Interviewer: Which surface of the target does the binder cover?

Designer: The target is the ribosomal silencing factor RsfS from Pasteurellaceae. The binder, an antibody Fv, covers part of its beta sheet, the adjoining loops and a helical stretch near the C-terminus. All structures and binding outcomes here are computed predictions; none comes from an assay.

Interviewer: The target sequence is: MRERNVEQNLVEFLTKTLDDLKAQDILAIDVKGKSSITDTMILATGTSSRHVASTAERLITEAKQAGFEVFGDEGKAVADWIVVDFGQAIVHLLQSDSREMYQLEKLWA

The starting antibody is: VH: QVQLQQSGPRLVRPSQTLSLTCAISGDSISNSLTFESWIRQSPSRGLEWLGRTHSYLSALNDYAVSVKSRITVNPDTSRNQFTLQLNSVTPEDTALYYCARESVIYPGSGIWGQGTLVTVSS VL: QSALTQPASVSGSPGQSITISCTGTSSDVRRINFISWYQQHPDKAPKVLLYEASKRASGVSSRFSGSKSGNTASLTISGLQAEDQADYHCSSWNFLEPGVFGGGTKLTVL

This is the structural model for those sequences.
Amino acid sequence: MRERNVEQNLVEFLTKTLDDLKAQDILAIDVKGKSSITDTMILATGTSSRHVASTAERLITEAKQAGFEVFGDEGKAVADWIVVDFGQAIVHLLQSDSREMYQLEKLWA
Amino acid sequence: QVQLQQSGPRLVRPSQTLSLTCAISGDSISNSLTFESWIRQSPSRGLEWLGRTHSYLSALNDYAVSVKSRITVNPDTSRNQFTLQLNSVTPEDTALYYCARESVIYPGSGIWGQGTLVTVSS
Amino acid sequence: QSALTQPASVSGSPGQSITISCTGTSSDVRRINFISWYQQHPDKAPKVLLYEASKRASGVSSRFSGSKSGNTASLTISGLQAEDQADYHCSSWNFLEPGVFGGGTKLTVL
């Protein structure tokens, strides 16, 4: 369908870019039917707060250059957890300690 | 800056529904990076978390077991506010009620409304 | 009642440092990572001081600091001032668990 194709292009772009930036444990979770606006949650792990911050900045920059809209972000000051809202997908980028502490994937298990 | 302003009745009879409203200024209620929460405070129980809701992801919603069967939180995007409804109240629900807005990243770091004292009595 | 235990009251003199504890049960070790601290003056809403045990909220003086050890979180207030006289609450909440609050601690500045 048209909406899934657009969302799938965004998710594919985000996942590829996160992988290129060496983020680890990348997980895409389909939340369609549980959200009226967002279809996919993407979780990824950075190796340090510096890596988390630089990955988030590069992800935002490269997404904008590729023509995707960025609706907001949060957490860059501390960078143990950064959230970026791309509309139909939301990216959660966490340090490994934060990934273990919050266990966000369990909210949909 | 973001501010929360509460409104609602101060007296409710037992068995009725308690309805409180929290208006948001300085930001939209439609924010994927925040939770909206309700907390109440009484001399006998202290502060008591009632629940939270997320504008977009209902899977992130959660309610305290003590009120789960009676509580509803509804956003009203046209008025940029959210409403607490607590059904079938008893005198044990007498408390000072607060709304709060929380960061999804840092729960418990948010701002609170001014509070609304609600008395439940016949 | 509460899964988080605080002393009912503490007191100190201007210029001193005081510490308020917030202790979870042994089964709640994970909750201590998510402790927030609130200051509440009479007839006012609680105001957040710290979150995640030790991170200061925006605009909060460095006189307020937090720490954790085992199942206990601690709020330390250095250089006590008269305006620090208030109730102090700890709480723990996260994505996976319902929120809980401590019973509160009344700080008196002598």
């Amino acid at each position: 369908m048209r909406e899934r194709n657009v969302e799938q292009n965004l998710v594919e772009f985000l996942t590829k870019t996160l992988d290129d930036l060496k983020a680890q444990d990348i997980l895409a979770i389909d939340v369609k039917g549980k959200s009226s606006i967002t279809d996919t949650m993407i979780l990824a792990t950075g190796t340090s707060s510096r890596h988390v911050a630089s990955t988030a900045e590069r992800l935002i920059t490269e997404a904008k250059q590729a023509g995707f809209e960025v609706f907001g972000d949060e957490g860059k000051a501390v960078a143990d957890w950064i959230v970026v809202d791309f509309g139909q997908a939301i990216v959660h980028l966490l340090q490994s300690d934060s990934r273990e502490m919050y266990q966000l994937e369990k909210l949909w298990a | 800056q973001v501010q929360l302003q509460q409104s609602g009745p101060r007296l409710v009879r037992p068995s009725q529904t308690l309805s409180l409203t929290c208006a948001i200024s300085g930001d939209s209620i439609s924010n994927s990076l925040t939770f909206e929460s309700w907390i109440r405070q009484s001399p006998s129980r202290g502060l008591e978390w009632l629940g939270r809701t997320h504008s977009y992801l209902s899977a992130l919603n959660d309610y305290a077991v003590s009120v789960k069967s009676r509580i509803t939180v509804n956003p009203d995007t046209s008025r940029n506010q959210f409403t607490l409804q607590l059904n079938s109240v008893t005198p044990e629900d007498t408390a000072l009620y607060y709304c709060a807005r929380e960061s999804v990243i840092y729960p418990g770091s948010g701002i609170w409304g001014q509070g609304t004292l609600v008395t439940v009595s016949s | 009642q509460s899964a988080l235990t605080q002393p009912a009251s503490v007191s100190g003199s201007p210029g001193q440092s005081i510490t308020i504890s917030c202790t979870g049960t042994s089964s709640d070790v994970r909750r201590i990572n998510f402790i927030s601290w609130y200051q509440q003056h009479p007839d006012k809403a609680p105001k957040v001081l710290l979150y995640e045990a030790s991170k200061r909220a925006s605009g909060v003086s460095s006189r307020f600091s937090g720490s954790k050890s085992g199942n206990t979180a601690s709020l330390t207030i250095s250089g006590l001032q008269a305006e620090d006289q208030a109730d102090y609450h700890c709480s723990s909440w996260n994505f996976l668990e319902p929120g809980v609050f401590g019973g509160g601690t009344k700080l008196t500045v002598l």

HC and LC mark the antibody's heavy and light chains, each numbered sequentially. What does HC L57I do?

Designer: It is predicted to be tolerated, with no clear gain, so HC Leu57 stays in CDR-H2. Neither version can be placed reliably on the target, leaving no contacts to compare.

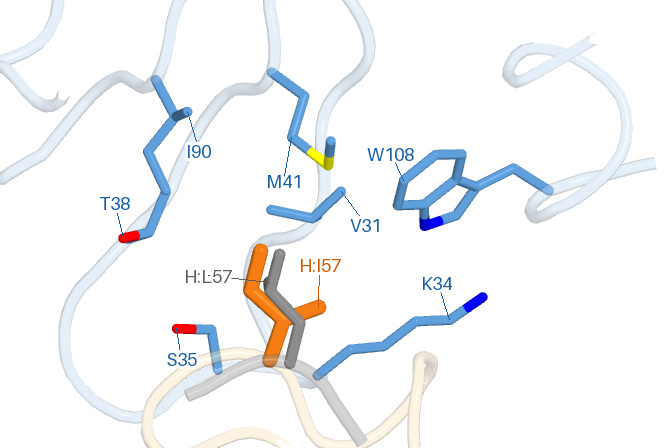
HC L57I, with the old side chain gray, the new one orange and target residues, including Lys34, Met41 and Trp108, blue. The close-ups each come from a single predicted structure, whose polar contacts are dashed; the text follows the consensus of the predictions, so the two can differ.

Interviewer: And HC S32R, in CDR-H1?

Designer: The modelled interface improves, and this mutant becomes the parent. Where the placement was uncertain, HC Arg32 now forms a salt bridge with target Asp85, hydrogen-bonds to the Gly87 backbone and rests against Ile37. A long, positive side chain plausibly anchors the antibody on an acid that serine cannot reach.

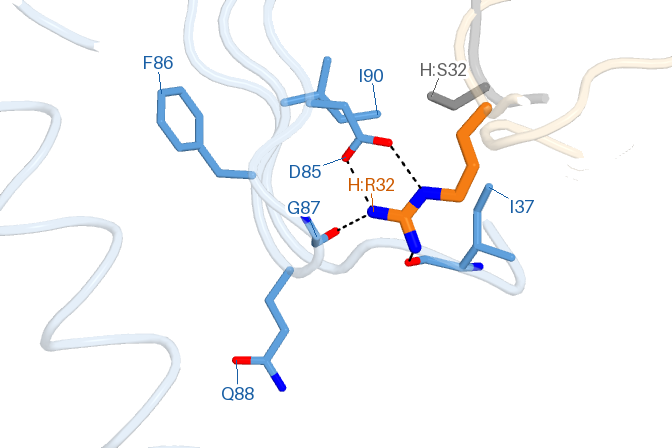
HC S32R beside target Ile37, Asp85 and Gly87.

Interviewer: How does HC S58Y fare in CDR-H2?

Designer: It is predicted to boost binding and is carried forward. The serine hydrogen-bonds to the backbone of target Lys34, whereas the tyrosine lies against Leu107. HC Tyr56 shifts from target Thr38 and Ile90 to Ser36, and HC Leu57 meets target Met41. Added nonpolar surface may help, though the rearrangement makes the ring's own contribution uncertain.

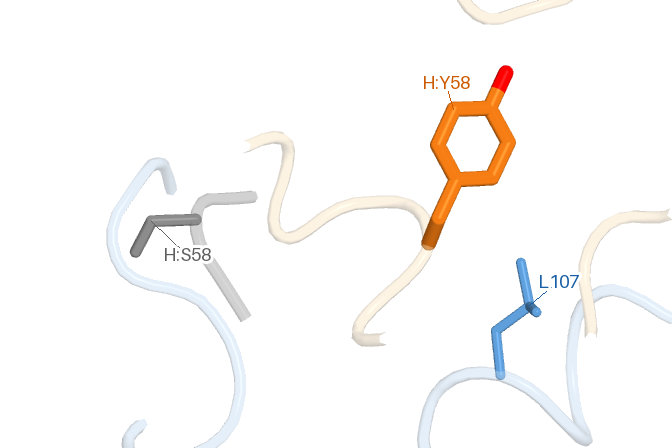
HC S58Y near target Leu107, with the old binder laid onto the new pose.

Interviewer: What about HC I105M, in CDR-H3?

Designer: The calculation disfavors it, so isoleucine stays. Both side chains touch target Glu74, Trp81 and Val83, and methionine adds Gly75 and Ile82, while HC Leu33 loses target Asp85. Touching more residues is not necessarily better; methionine's flexibility may make it costly to hold in place.

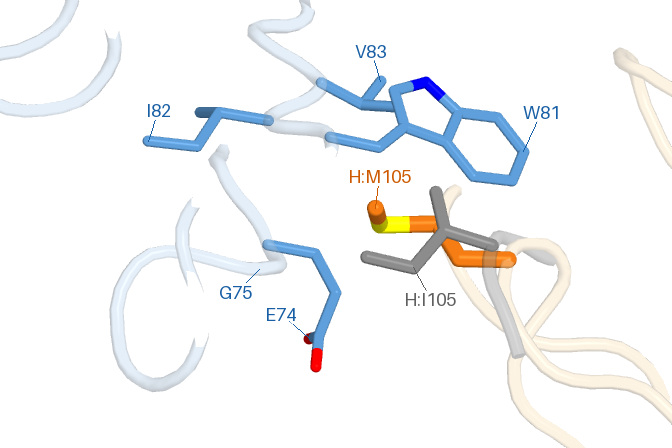
HC I105M among target Glu74, Gly75, Trp81, Ile82 and Val83.

Interviewer: What happens with HC Y56R?

Designer: The predicted effect is negative, and the parent stands. This CDR-H2 tyrosine lies along target Ser35 and Ser36, while arginine contacts Ile37 instead. It finds no salt bridge, so the substitution probably trades a useful flat ring for an unpaired charge.

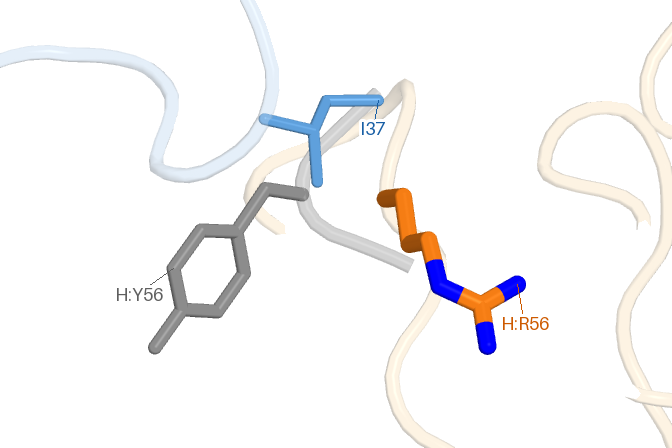
HC Y56R near target Ile37, with the old binder superimposed on the new pose.

Interviewer: And HC R32N?

Designer: It is predicted to diminish binding, so arginine is kept. The salt bridge to target Asp85 and the hydrogen bonds to the Ile37 and Gly87 backbones disappear. The antibody sits differently, with HC Asn32 bonding to the backbone of target Leu107. That supports the idea of arginine as an anchor that a short, neutral side chain cannot replace.

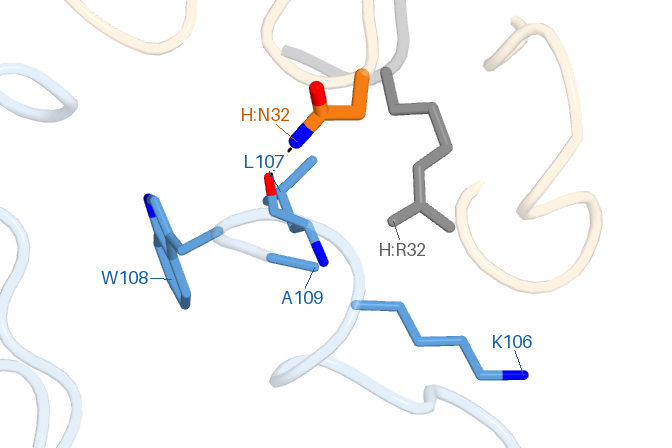
HC R32N near target Lys106, Leu107 and Trp108, with the old binder laid onto the new pose.

Interviewer: In CDR-L1, what does LC F34Y do?

Designer: The modelled interface deteriorates, and phenylalanine remains. It touches target Met101 and Tyr102 in the helical stretch, whereas tyrosine keeps only Tyr102. LC Arg30 loses its hydrogen bond to the target Tyr102 backbone, and LC Phe95 loses contact with that residue too. The added hydroxyl may be awkward to accommodate here.

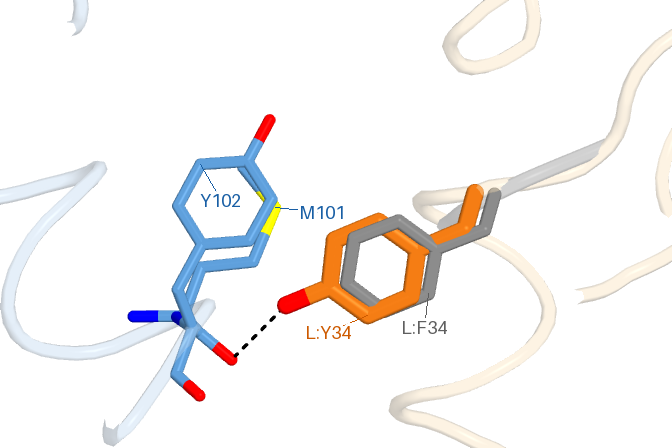
LC F34Y beside target Met101 and Tyr102.

Interviewer: How about HC V104L, in CDR-H3?

Designer: It is predicted to be damaging and is dropped. Valine grazes target Trp81, and the larger leucine only brushes Trp81 and His92. HC Ser103 gains a hydrogen bond to target Glu74, but HC Leu33 loses target Glu74 and Asp85. The extra bulk seems to disturb neighbouring contacts without finding a snug fit.

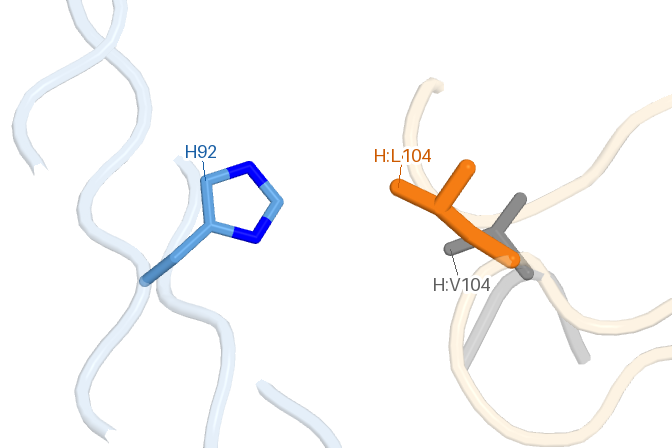
HC V104L near target His92.

Interviewer: What follows from HC Y106D, in the same loop?

Designer: Predicted binding diminishes, so tyrosine stays. It hydrogen-bonds to target Asp80, while aspartate makes no lasting contact with the target. The replacement is shorter and negatively charged, and so is probably repelled by the same acid.

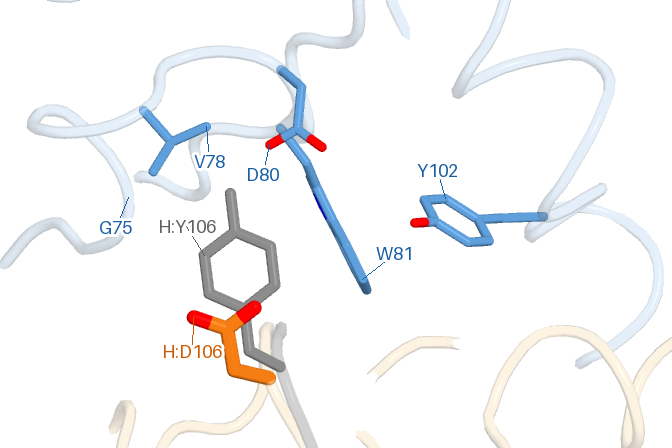
HC Y106D with target Val78, Asp80 and Trp81.

Interviewer: And LC F34I?

Designer: The predicted effect is neutral, and the parent is unchanged. Isoleucine keeps target Tyr102 and loses Met101, while LC Ile32 gains contact with target Tyr102. Tyrosine at this position also loses Met101, so that loss alone cannot explain its poorer outcome. A nonpolar side chain may matter more than a ring.

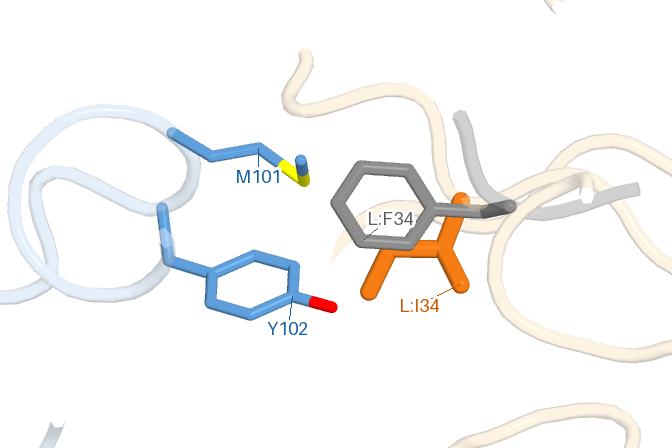
LC F34I beside target Met101 and Tyr102.

Interviewer: What does HC I105P do?

Designer: It is predicted to be highly advantageous, and this mutant becomes the parent. Proline keeps isoleucine's contacts with target Glu74, Trp81 and Val83 and adds Gly75. Methionine also reaches Gly75, so the benefit more likely comes from a compact ring that constrains CDR-H3. Elsewhere, HC Asn31 gains a hydrogen bond to target Glu74, and HC Leu33 reaches target Val84. There are apparent costs: HC Tyr106 loses its bond to target Asp80, and HC Asp27 approaches the like charge of target Glu74.

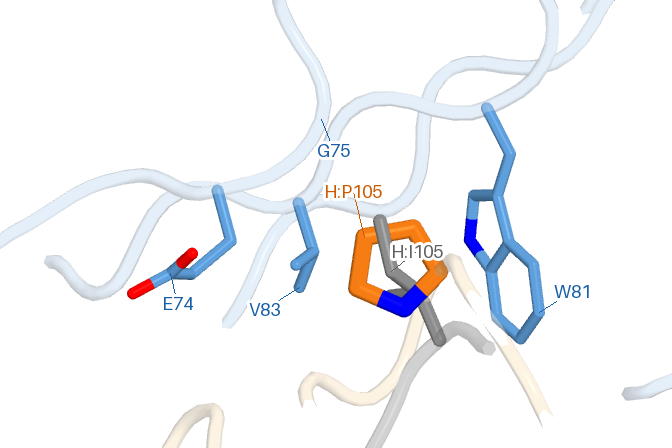
HC I105P among target Glu74, Gly75, Trp81 and Val83.

Interviewer: How does LC L96D fare in CDR-L3?

Designer: This mutant is disfavored by the calculation and set aside. Leucine sits against target Leu107, which aspartate scarcely reaches, and HC Tyr56 loses its hold on target Trp108. A carboxylate presumably makes a poor partner for this hydrophobic patch.

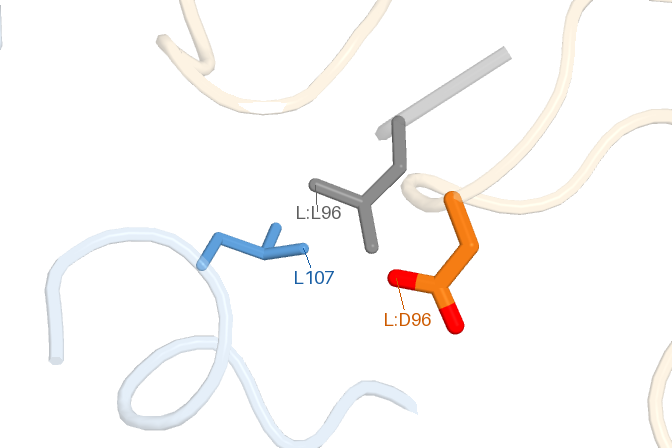
LC L96D beside target Leu107.

Interviewer: What about HC L33W, in CDR-H1?

Designer: The modelled interface deteriorates sharply, so leucine is retained. It nestles on the target sheet against Asp73, Glu74, Val83, Val84, Asp85 and Ile90. Tryptophan adds Gly72 but loses Val84 and Ile90. Hydrogen bonds from HC Asn31 to target Glu74 and from HC Arg32 to the target Ile37 backbone also go, suggesting that the bulky ring displaces its loop.

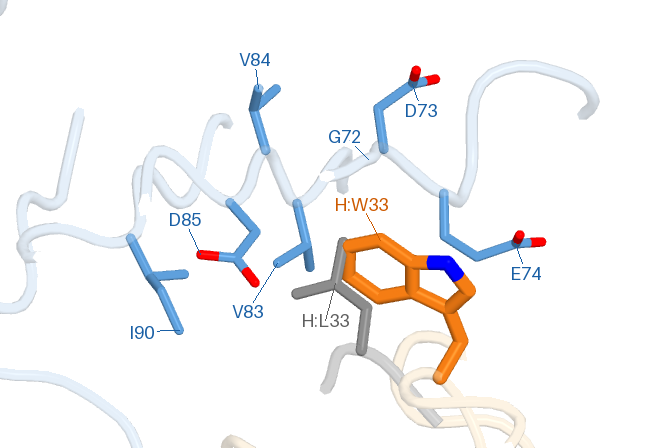
HC L33W with target Gly72, Glu74, Val83, Val84, Asp85 and Ile90.

Interviewer: And HC V104L, now with proline next door?

Designer: The predicted effect is strongly negative, and valine stays. Either side chain contacts target Trp81, so the local contacts do not explain the drop. However, HC Asn31 loses target Glu74 and HC Leu33 loses target Val84, both contacts that arrive with proline. Leucine may undo the fit that proline allows.

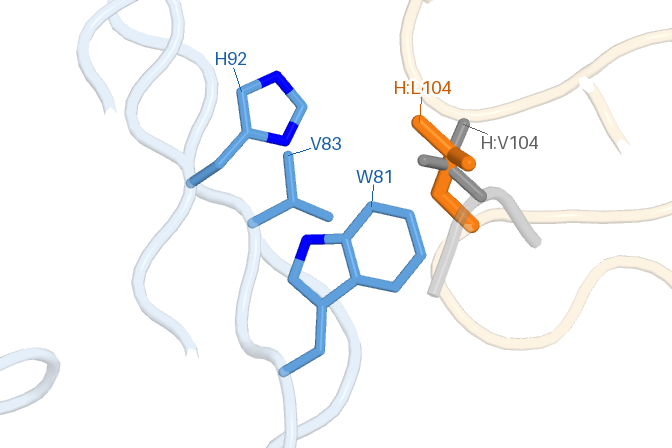
HC V104L with target Trp81, Val83 and His92.

Interviewer: Which variant ranks highest overall?

Designer: The one combining HC S32R, S58Y and I105P. It is predicted to bind far better than the start, and its interface is modelled with confidence.

Its sequence is: VH: QVQLQQSGPRLVRPSQTLSLTCAISGDSISNRLTFESWIRQSPSRGLEWLGRTHSYLYALNDYAVSVKSRITVNPDTSRNQFTLQLNSVTPEDTALYYCARESVPYPGSGIWGQGTLVTVSS VL: QSALTQPASVSGSPGQSITISCTGTSSDVRRINFISWYQQHPDKAPKVLLYEASKRASGVSSRFSGSKSGNTASLTISGLQAEDQADYHCSSWNFLEPGVFGGGTKLTVL

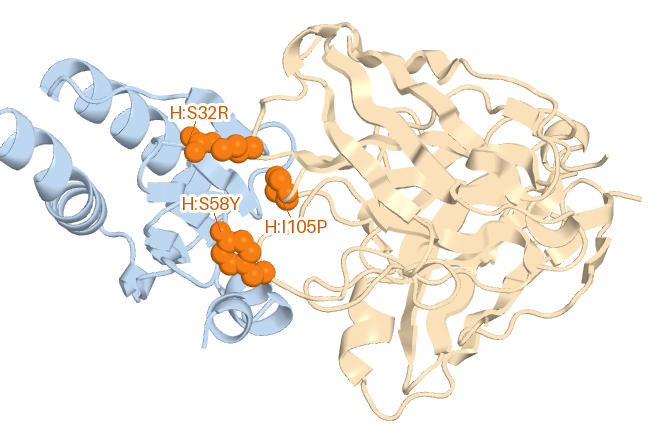
The whole final complex, with the target pale blue, the binder pale orange and the side chains that differ from the start as orange spheres.

Interviewer: So what does this target want from a binder?

Designer: On the sheet, the predictions favor arginine at HC 32 to pair with target Asp85, and modestly sized nonpolar side chains: leucine at HC 33, valine at HC 104 and proline at HC 105, around target Trp81 and Val83.

Along the loops, they favor tyrosines at HC 56, 58 and 106. In the final model, HC Tyr56 contacts target Ile37, Met41, His92 and Trp108, HC Tyr58 lies along target Gly33 to Ser36, and HC Tyr106 bonds to the backbones of target Gly75 and Ala77. Against the helical stretch, they favor phenylalanine or isoleucine at LC 34 and leucine at LC 96.

The calculations argue against removing the arginine anchor, adding bulk at HC 33 or 104, placing methionine at HC 105 or tyrosine at LC 34, and introducing arginine at HC 56 or aspartate at HC 106 or LC 96.